Editing an antibody against a Bacillaceae HMA domain-containing protein

The target is an HMA domain-containing protein from Bacillaceae, possibly a single domain of it. The antibody Fv is modelled against a site of helices and neighbouring loops that is rich in acidic residues.

Target sequence: MPHNTLFIKEAHGHDNIQKLESFLMNVPGIERVLVDTDDGEIKVEYDDDQIELQEITTNIESEGFHIEIK

Starting antibody: VH: EVQLVQSGAEVKKPGESLKISCKGSGYTFTNYIIAWVRQMPGKGLEWMGMINMKSSSARYSPSFQGQVTISADKSITTAYLQWSSLKASDTAMYYCARQKRTRKEYSLYWGQGTLVTVSS VL: DIVMTQTPLSSPVTLGQPASISCRSSQSVLDIQGKNYLSWLQQRPGQPPRLLIYKASNRASGVPDRFSGSGAGTDFTLKISRVEAEDVGVYYCMQDLTTPYTFGGGTKVEIK

Computed backbone of the complex, before any changes:
């Protein structure tokens, strides 16, 4: 099962992290979302028969979050 | 069978409001994103923004931020594009589009377009 | 915003001859997995756009094999090996790597 690590500008603070996790777990094809509390990275595990990474990033952006490239 | 059916052509005057619709059918909820694209007469395509049909959150191109409102009624799988005060420069064809991107499938479904004419 | 620049603006071609359309992006359209999010669209007169090529080189379902895409990063080409009458229309490149999604200015292909 593919997974990718994303860096999201707003992934800090309990409320934003909870909102982001709740949103992502409702996107079809996403299996698991893990937040690294050290730097706010987000690891997303997904079924690429249902959704690919770029569609996941589009969904994140549609919610007003900003993906950073590191 | 995937279909995006848009509301009919509109003839309006400057200053009037307008809300046009895009109703989706024939697909599962594997992707909830609908985009709006403008094409001015004789011109190219412009991405206006998109809406997540499940959350109703919208994101706009900077060129259209504050100029239009994108909204949804997910109970009838319908997205909307609306103006509070039309200008003659809003005369254009407006398309809705739905993209699906998976490992084995990449598709882009377009509505038939809604012609909006704004003239005095 | 990623600016997409197409050349030529107009491409009159004799039936059965090749056509070639260039698209250049202001930033790489390569994602973190090494995939190019560059699409080519065809808009026949009076019709909505339709997808021809996705991820730079993959033909969409139902697209004839006379259409081919190539390129990577910032420089992309659409080729029509033998132009047919039904190929008349405007062709757009589009990046769908990051919002706002952006289109090239279009290339008009016409028979002459």

Every structure and every effect on binding described here is computed, not measured. Residues are numbered sequentially along each chain, not by an antibody convention. Each round edits the template, meaning the best design so far, and is compared with it.

Q: What does heavy-chain N31R, in CDR-H1, do to the starting design?

A: It is predicted to impair binding, so the template keeps N31. The asparagine only grazes target E55. Arginine might seem a natural partner for that acid, but the variant cannot be placed reliably on the target, so its contacts offer no explanation.

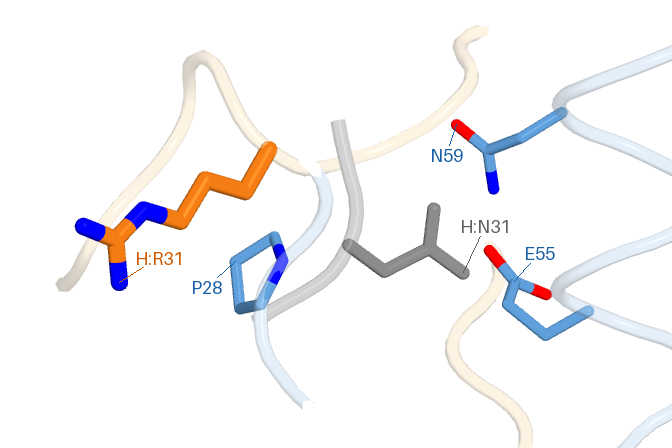
Heavy-chain N31R, with the old side chain in gray, the new one in orange, and target P28, E55 and N59 in blue. Each close-up shows one of several predicted models, with close polar atoms joined by dashes; only those that persist from model to model count as bonds in the text.

Q: How does heavy-chain Y32L, at the next position, fare?

A: It outperforms the template in silico and is carried forward. Tyrosine rests against target P28, whereas the smaller leucine has no consistent partner in this round's model. Losing a contact does not explain a gain, though an aromatic ring may be an awkward fit here.

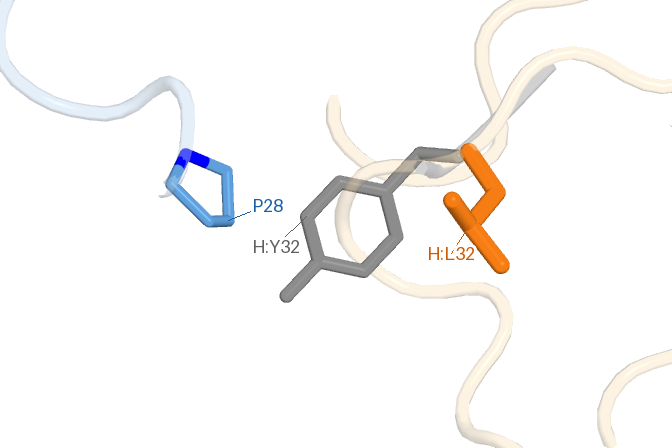
Heavy-chain Y32L beside target P28.

Q: What follows from light-chain T98N in CDR-L3?

A: The variant is expected to be a much weaker binder, and T98 stays. Threonine hydrogen-bonds to target E61, while asparagine makes no lasting contact. Also lost are the packing of heavy-chain I33 on target N59 and of light-chain D31 on target Q54, and the bond from heavy-chain S57 to target E63. The hydroxyl may help seat the wider interface.

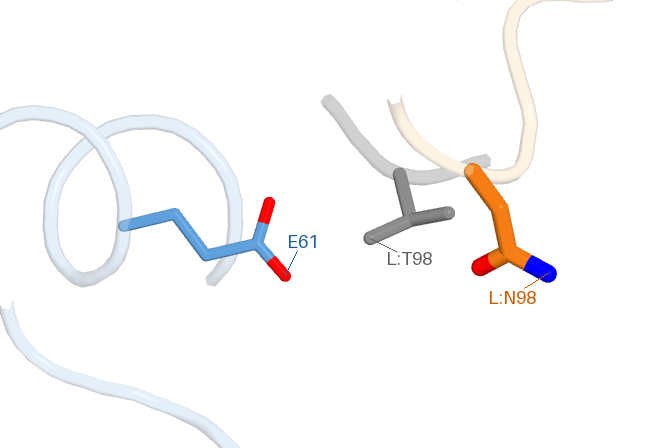
Light-chain T98N beside target E61.

Q: What happens when heavy-chain I33E puts an acid into CDR-H1?

A: By the model, the antibody is far less likely to bind, and the edit is dropped. Isoleucine lies against target N59, but no dependable arrangement emerges for the glutamate variant. A plausible cause is that a negative charge replaces nonpolar packing close to an already acidic surface.

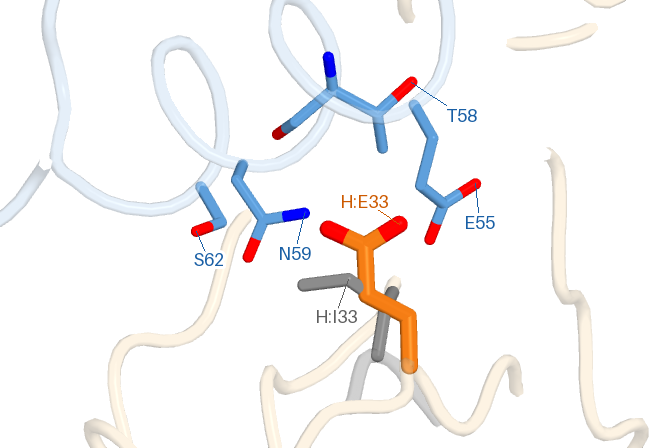
Heavy-chain I33E, laid onto the template's pose, with target E55, T58, N59 and S62.

Q: How does heavy-chain Q99L, in CDR-H3, compare with the template?

A: It is predicted to improve binding and joins Y32L in the template. Both side chains only brush target E55. Elsewhere, heavy-chain M50 stops packing on target T58, and heavy-chain S57 on target E63, so the contacts do not account for the gain. Leucine may suit the loop's own structure, but that is conjecture.

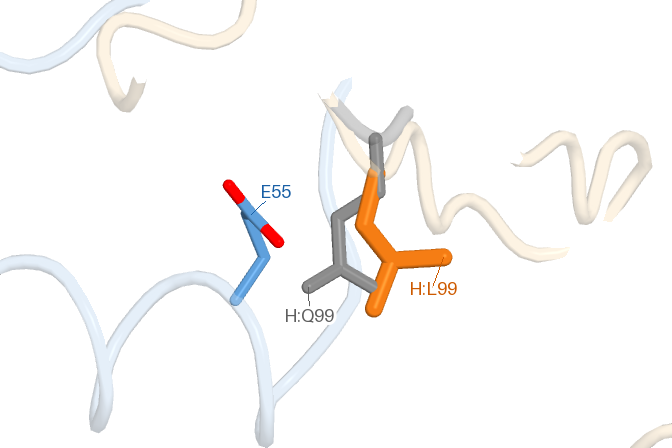
Heavy-chain Q99L near target E55.

Q: What is the effect of heavy-chain S55N in CDR-H2?

A: It underperforms in silico by a wide margin and is set aside. Either residue hydrogen-bonds to target E63, but the surroundings shift. Heavy-chain N52 loses its bond to target N59, heavy-chain S57 switches its bond from target E63 to the S62 backbone, and heavy-chain L32 leaves target P28, which it touches in the current template. Heavy-chain M50 and R59 gain packing on target T58 and E61, respectively. The larger amide seems to keep its own bond at its neighbours' expense.

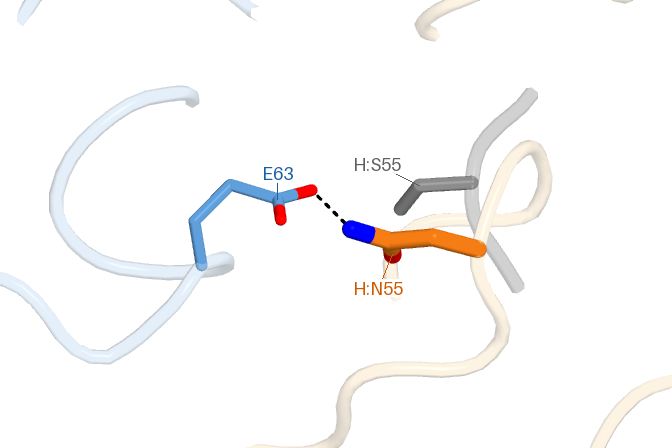
Heavy-chain S55N with target E63.

Q: Light-chain I32L moves a side-chain branch in CDR-L1. What results?

A: A weaker binder is expected, so isoleucine remains. Both isomers sit against target L53, and the contact that disappears is elsewhere, between heavy-chain I33 and target N59. Since the two are similarly hydrophobic, shape is the likelier cause.

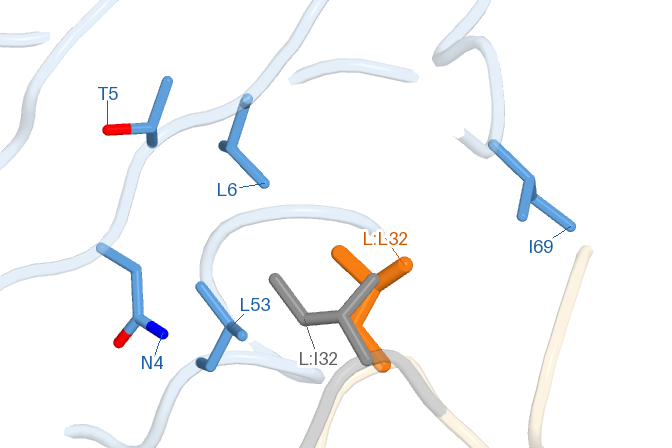
Light-chain I32L with target N4, T5, L6, L53 and I69.

Q: What does heavy-chain L32F do in CDR-H1?

A: It makes binding less likely, by the model, and L32 is retained. Phenylalanine and leucine both contact target P28, and heavy-chain S57 gains packing on target E63, so no lost contact explains the result. Leucine has now ranked above both tyrosine and phenylalanine, which suggests that the ring, more than the tyrosine hydroxyl, is the drawback.

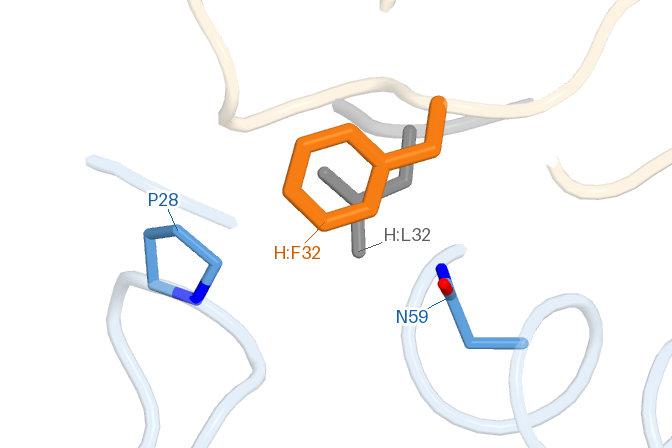
Heavy-chain L32F with target P28 and N59.

Q: How does the design respond to heavy-chain M50T in CDR-H2?

A: The edit is predicted to impair binding severely and is not kept. Methionine lies along target E61 and S62, while the threonine variant has no trustworthy placement. A short, branched side chain probably cannot fill the space that flexible methionine occupies against this helix.

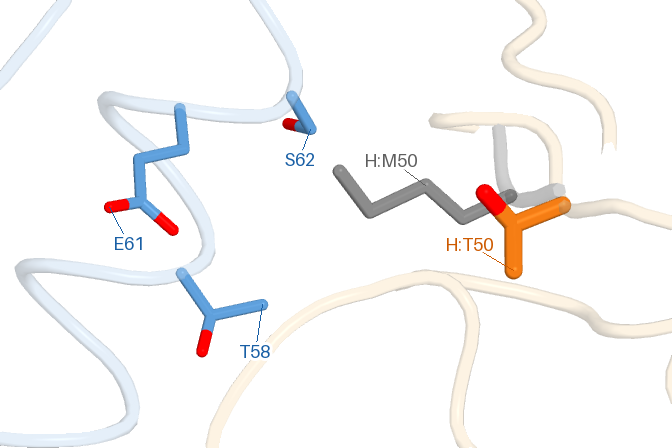
Heavy-chain M50T with target T58, E61 and S62.

Q: What comes of heavy-chain R59Y, also in CDR-H2?

A: It falls far short of the template in silico, so R59 stays. Arginine packs against target S62 and G64, whereas tyrosine only skims E61 and S62. Heavy-chain N52 loses its bond to target S62, and heavy-chain L32 its contact with target P28, although heavy-chain M50 and S57 gain packing. A rigid ring may follow this surface poorly, and the edit also removes a positive charge near target acids.

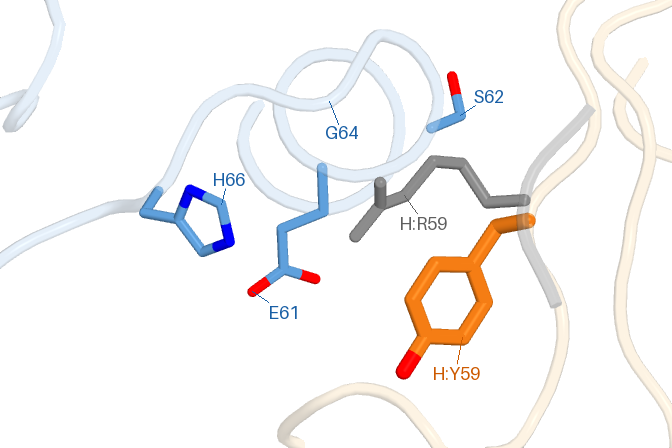
Heavy-chain R59Y with target E61, S62, G64 and H66.

Q: Heavy-chain R101D reverses a charge in CDR-H3. How does it fare?

A: The variant is expected to be a weaker binder, and R101 is kept. Arginine forms a salt bridge with target E55, hydrogen-bonds to T58 and the Q54 backbone, and packs along E52, Q54 and E55. Aspartate loses the bridge and the T58 bond, but preserves a backbone-to-backbone bond with target E52 and bonds to the backbone of Q54 and E55. Heavy-chain R98 takes over the bridge to target E55, which may cushion the loss, while light-chain I32 loses its packing on target L53 and light-chain Y37 its bond to target E52.

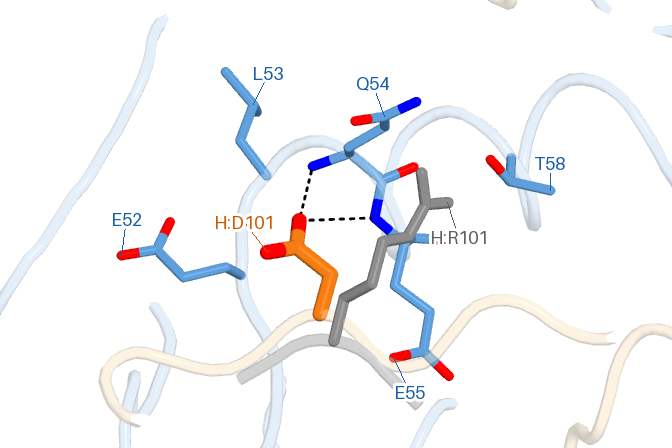
Heavy-chain R101D with target E52, L53, Q54, E55 and T58.

Q: What happens with heavy-chain K54L in CDR-H2?

A: The antibody is more likely to bind, by the model, and this variant becomes the template. Lysine touches target N26 and hydrogen-bonds to its backbone. Leucine gives up that bond but nestles against target F23, N26 and V27. Heavy-chain N52 and S55 also gain contact with target F23, and heavy-chain T30 with target P28. This largely nonpolar patch appears to suit a hydrophobic partner better than a charged one.

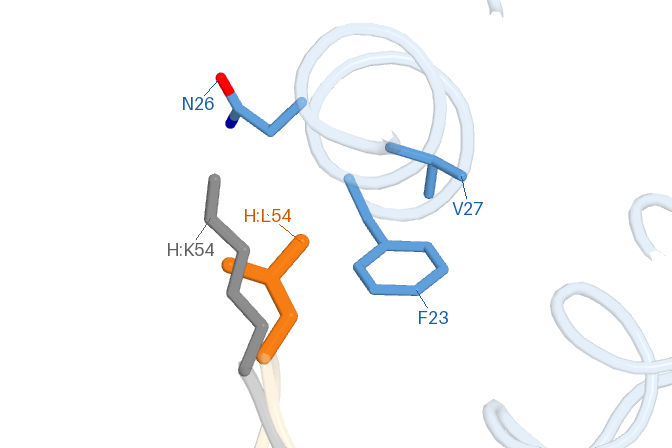
Heavy-chain K54L with target F23, N26 and V27.

Q: How does light-chain Y37D, in CDR-L1, compare?

A: Predicted binding is about the same, and the template is unchanged. Tyrosine hydrogen-bonds to target E52 and packs against E52 and Q54. Aspartate lets go of E52 but both touches and hydrogen-bonds to Q54, so one interaction may offset the other.

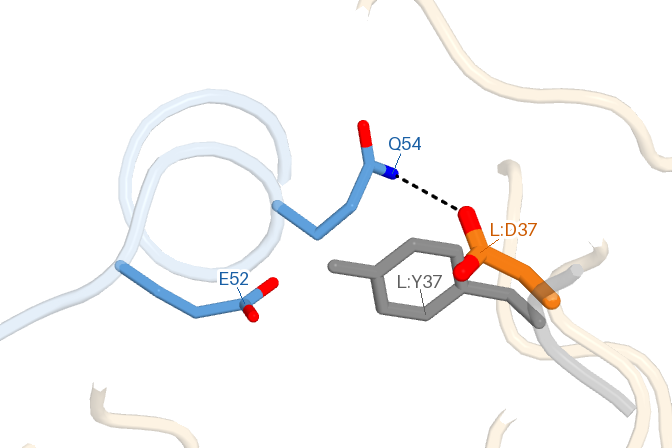
Light-chain Y37D with target E52 and Q54.

Q: And what of light-chain Y37H?

A: It performs about level with the template in silico, so Y37 remains. Histidine keeps only the packing against target Q54, with no replacement hydrogen bond. This suggests that the bond to target E52 is dispensable here, while contact with Q54 is common to all three residues.

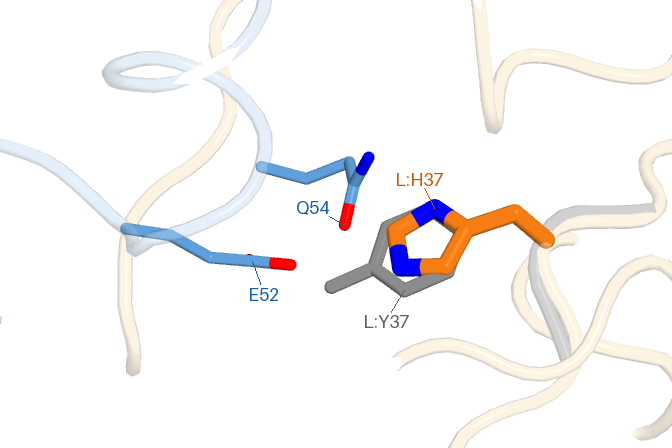
Light-chain Y37H with target E52 and Q54.

Q: What does light-chain L97Q do in CDR-L3?

A: It leaves expected binding essentially unchanged and is not adopted. Both residues hydrogen-bond to target Q54 through their own backbone, which probably explains why a polar side chain can stand in for a nonpolar one.

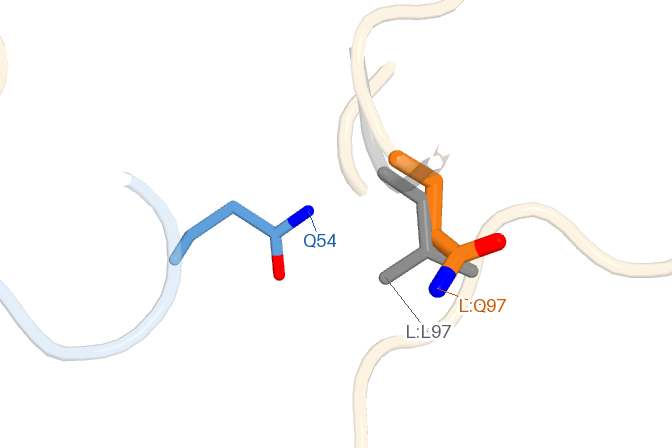
Light-chain L97Q beside target Q54.

Q: What is the effect of heavy-chain T102Y in CDR-H3?

A: It is predicted to impair binding greatly, and T102 stays. Threonine fits against target D49 and Q50, whereas tyrosine lies on I51. Neighbouring heavy-chain R103 gains packing on target D49 but loses its backbone bond with D48. Heavy-chain M50 and light-chain Y37 also lose packing on target E61 and E52, respectively. The bulky ring may push the loop out of register.

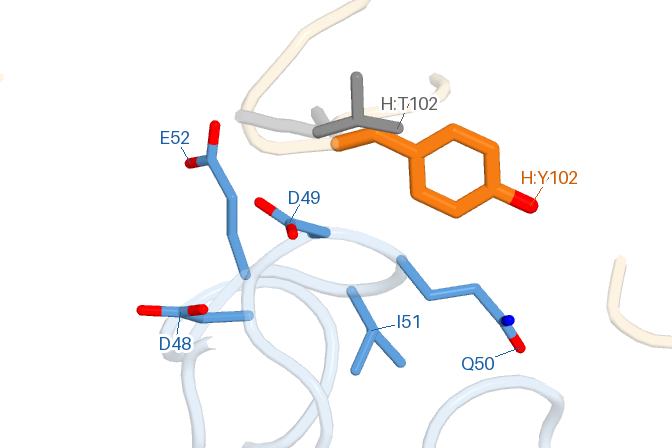
Heavy-chain T102Y with target D48, D49, Q50, I51 and E52.

The best design overall carries heavy-chain Y32L/K54L/Q99L. It far outperforms the starting antibody in silico, and its interface is predicted with confidence.

Final antibody: VH: EVQLVQSGAEVKKPGESLKISCKGSGYTFTNLIIAWVRQMPGKGLEWMGMINMLSSSARYSPSFQGQVTISADKSITTAYLQWSSLKASDTAMYYCARLKRTRKEYSLYWGQGTLVTVSS VL: DIVMTQTPLSSPVTLGQPASISCRSSQSVLDIQGKNYLSWLQQRPGQPPRLLIYKASNRASGVPDRFSGSGAGTDFTLKISRVEAEDVGVYYCMQDLTTPYTFGGGTKVEIK

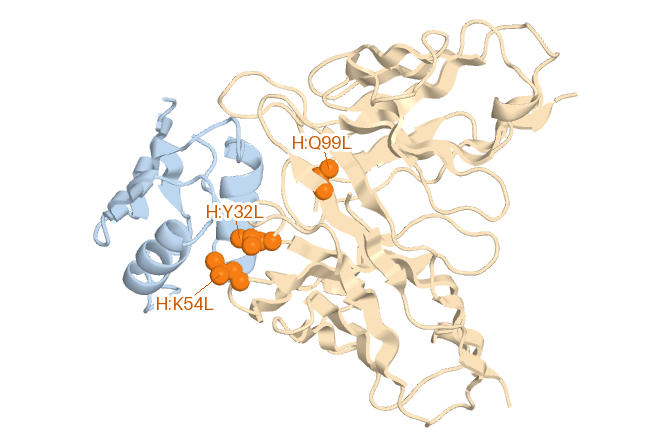
The whole final complex, with the target in pale blue, the antibody in pale orange, and side chains that differ from the start as orange spheres.

Against this target, the predictions favor positive charge where CDR-H3 meets the acids. Heavy-chain R101 pairs with target E55, and heavy-chain R103, which no round edits, pairs with target D48 and D49, with compact T102 between the two arginines. Around target E61 to G64, they favor small hydroxyl side chains at light-chain T98 and heavy-chain S55, and long, flexible ones at heavy-chain M50 and R59.

Elsewhere they favor aliphatic residues: heavy-chain L54 on target F23 and V27, heavy-chain L32 near target V27 and P28, heavy-chain I33 by target T58 and N59, and light-chain I32 on target L53. Heavy-chain L99 is also preferred, for no reason the contacts reveal. Light-chain positions 37 and 97 tolerate the replacements tried.

The changes to avoid, by the model, are aromatic rings at heavy-chain 32, 59 and 102, acids at heavy-chain 33 and 101, arginine at heavy-chain 31, and threonine at heavy-chain 50. Even conservative edits are disfavored where the fit appears close, as with asparagine at heavy-chain 55 or light-chain 98, and leucine at light-chain 32.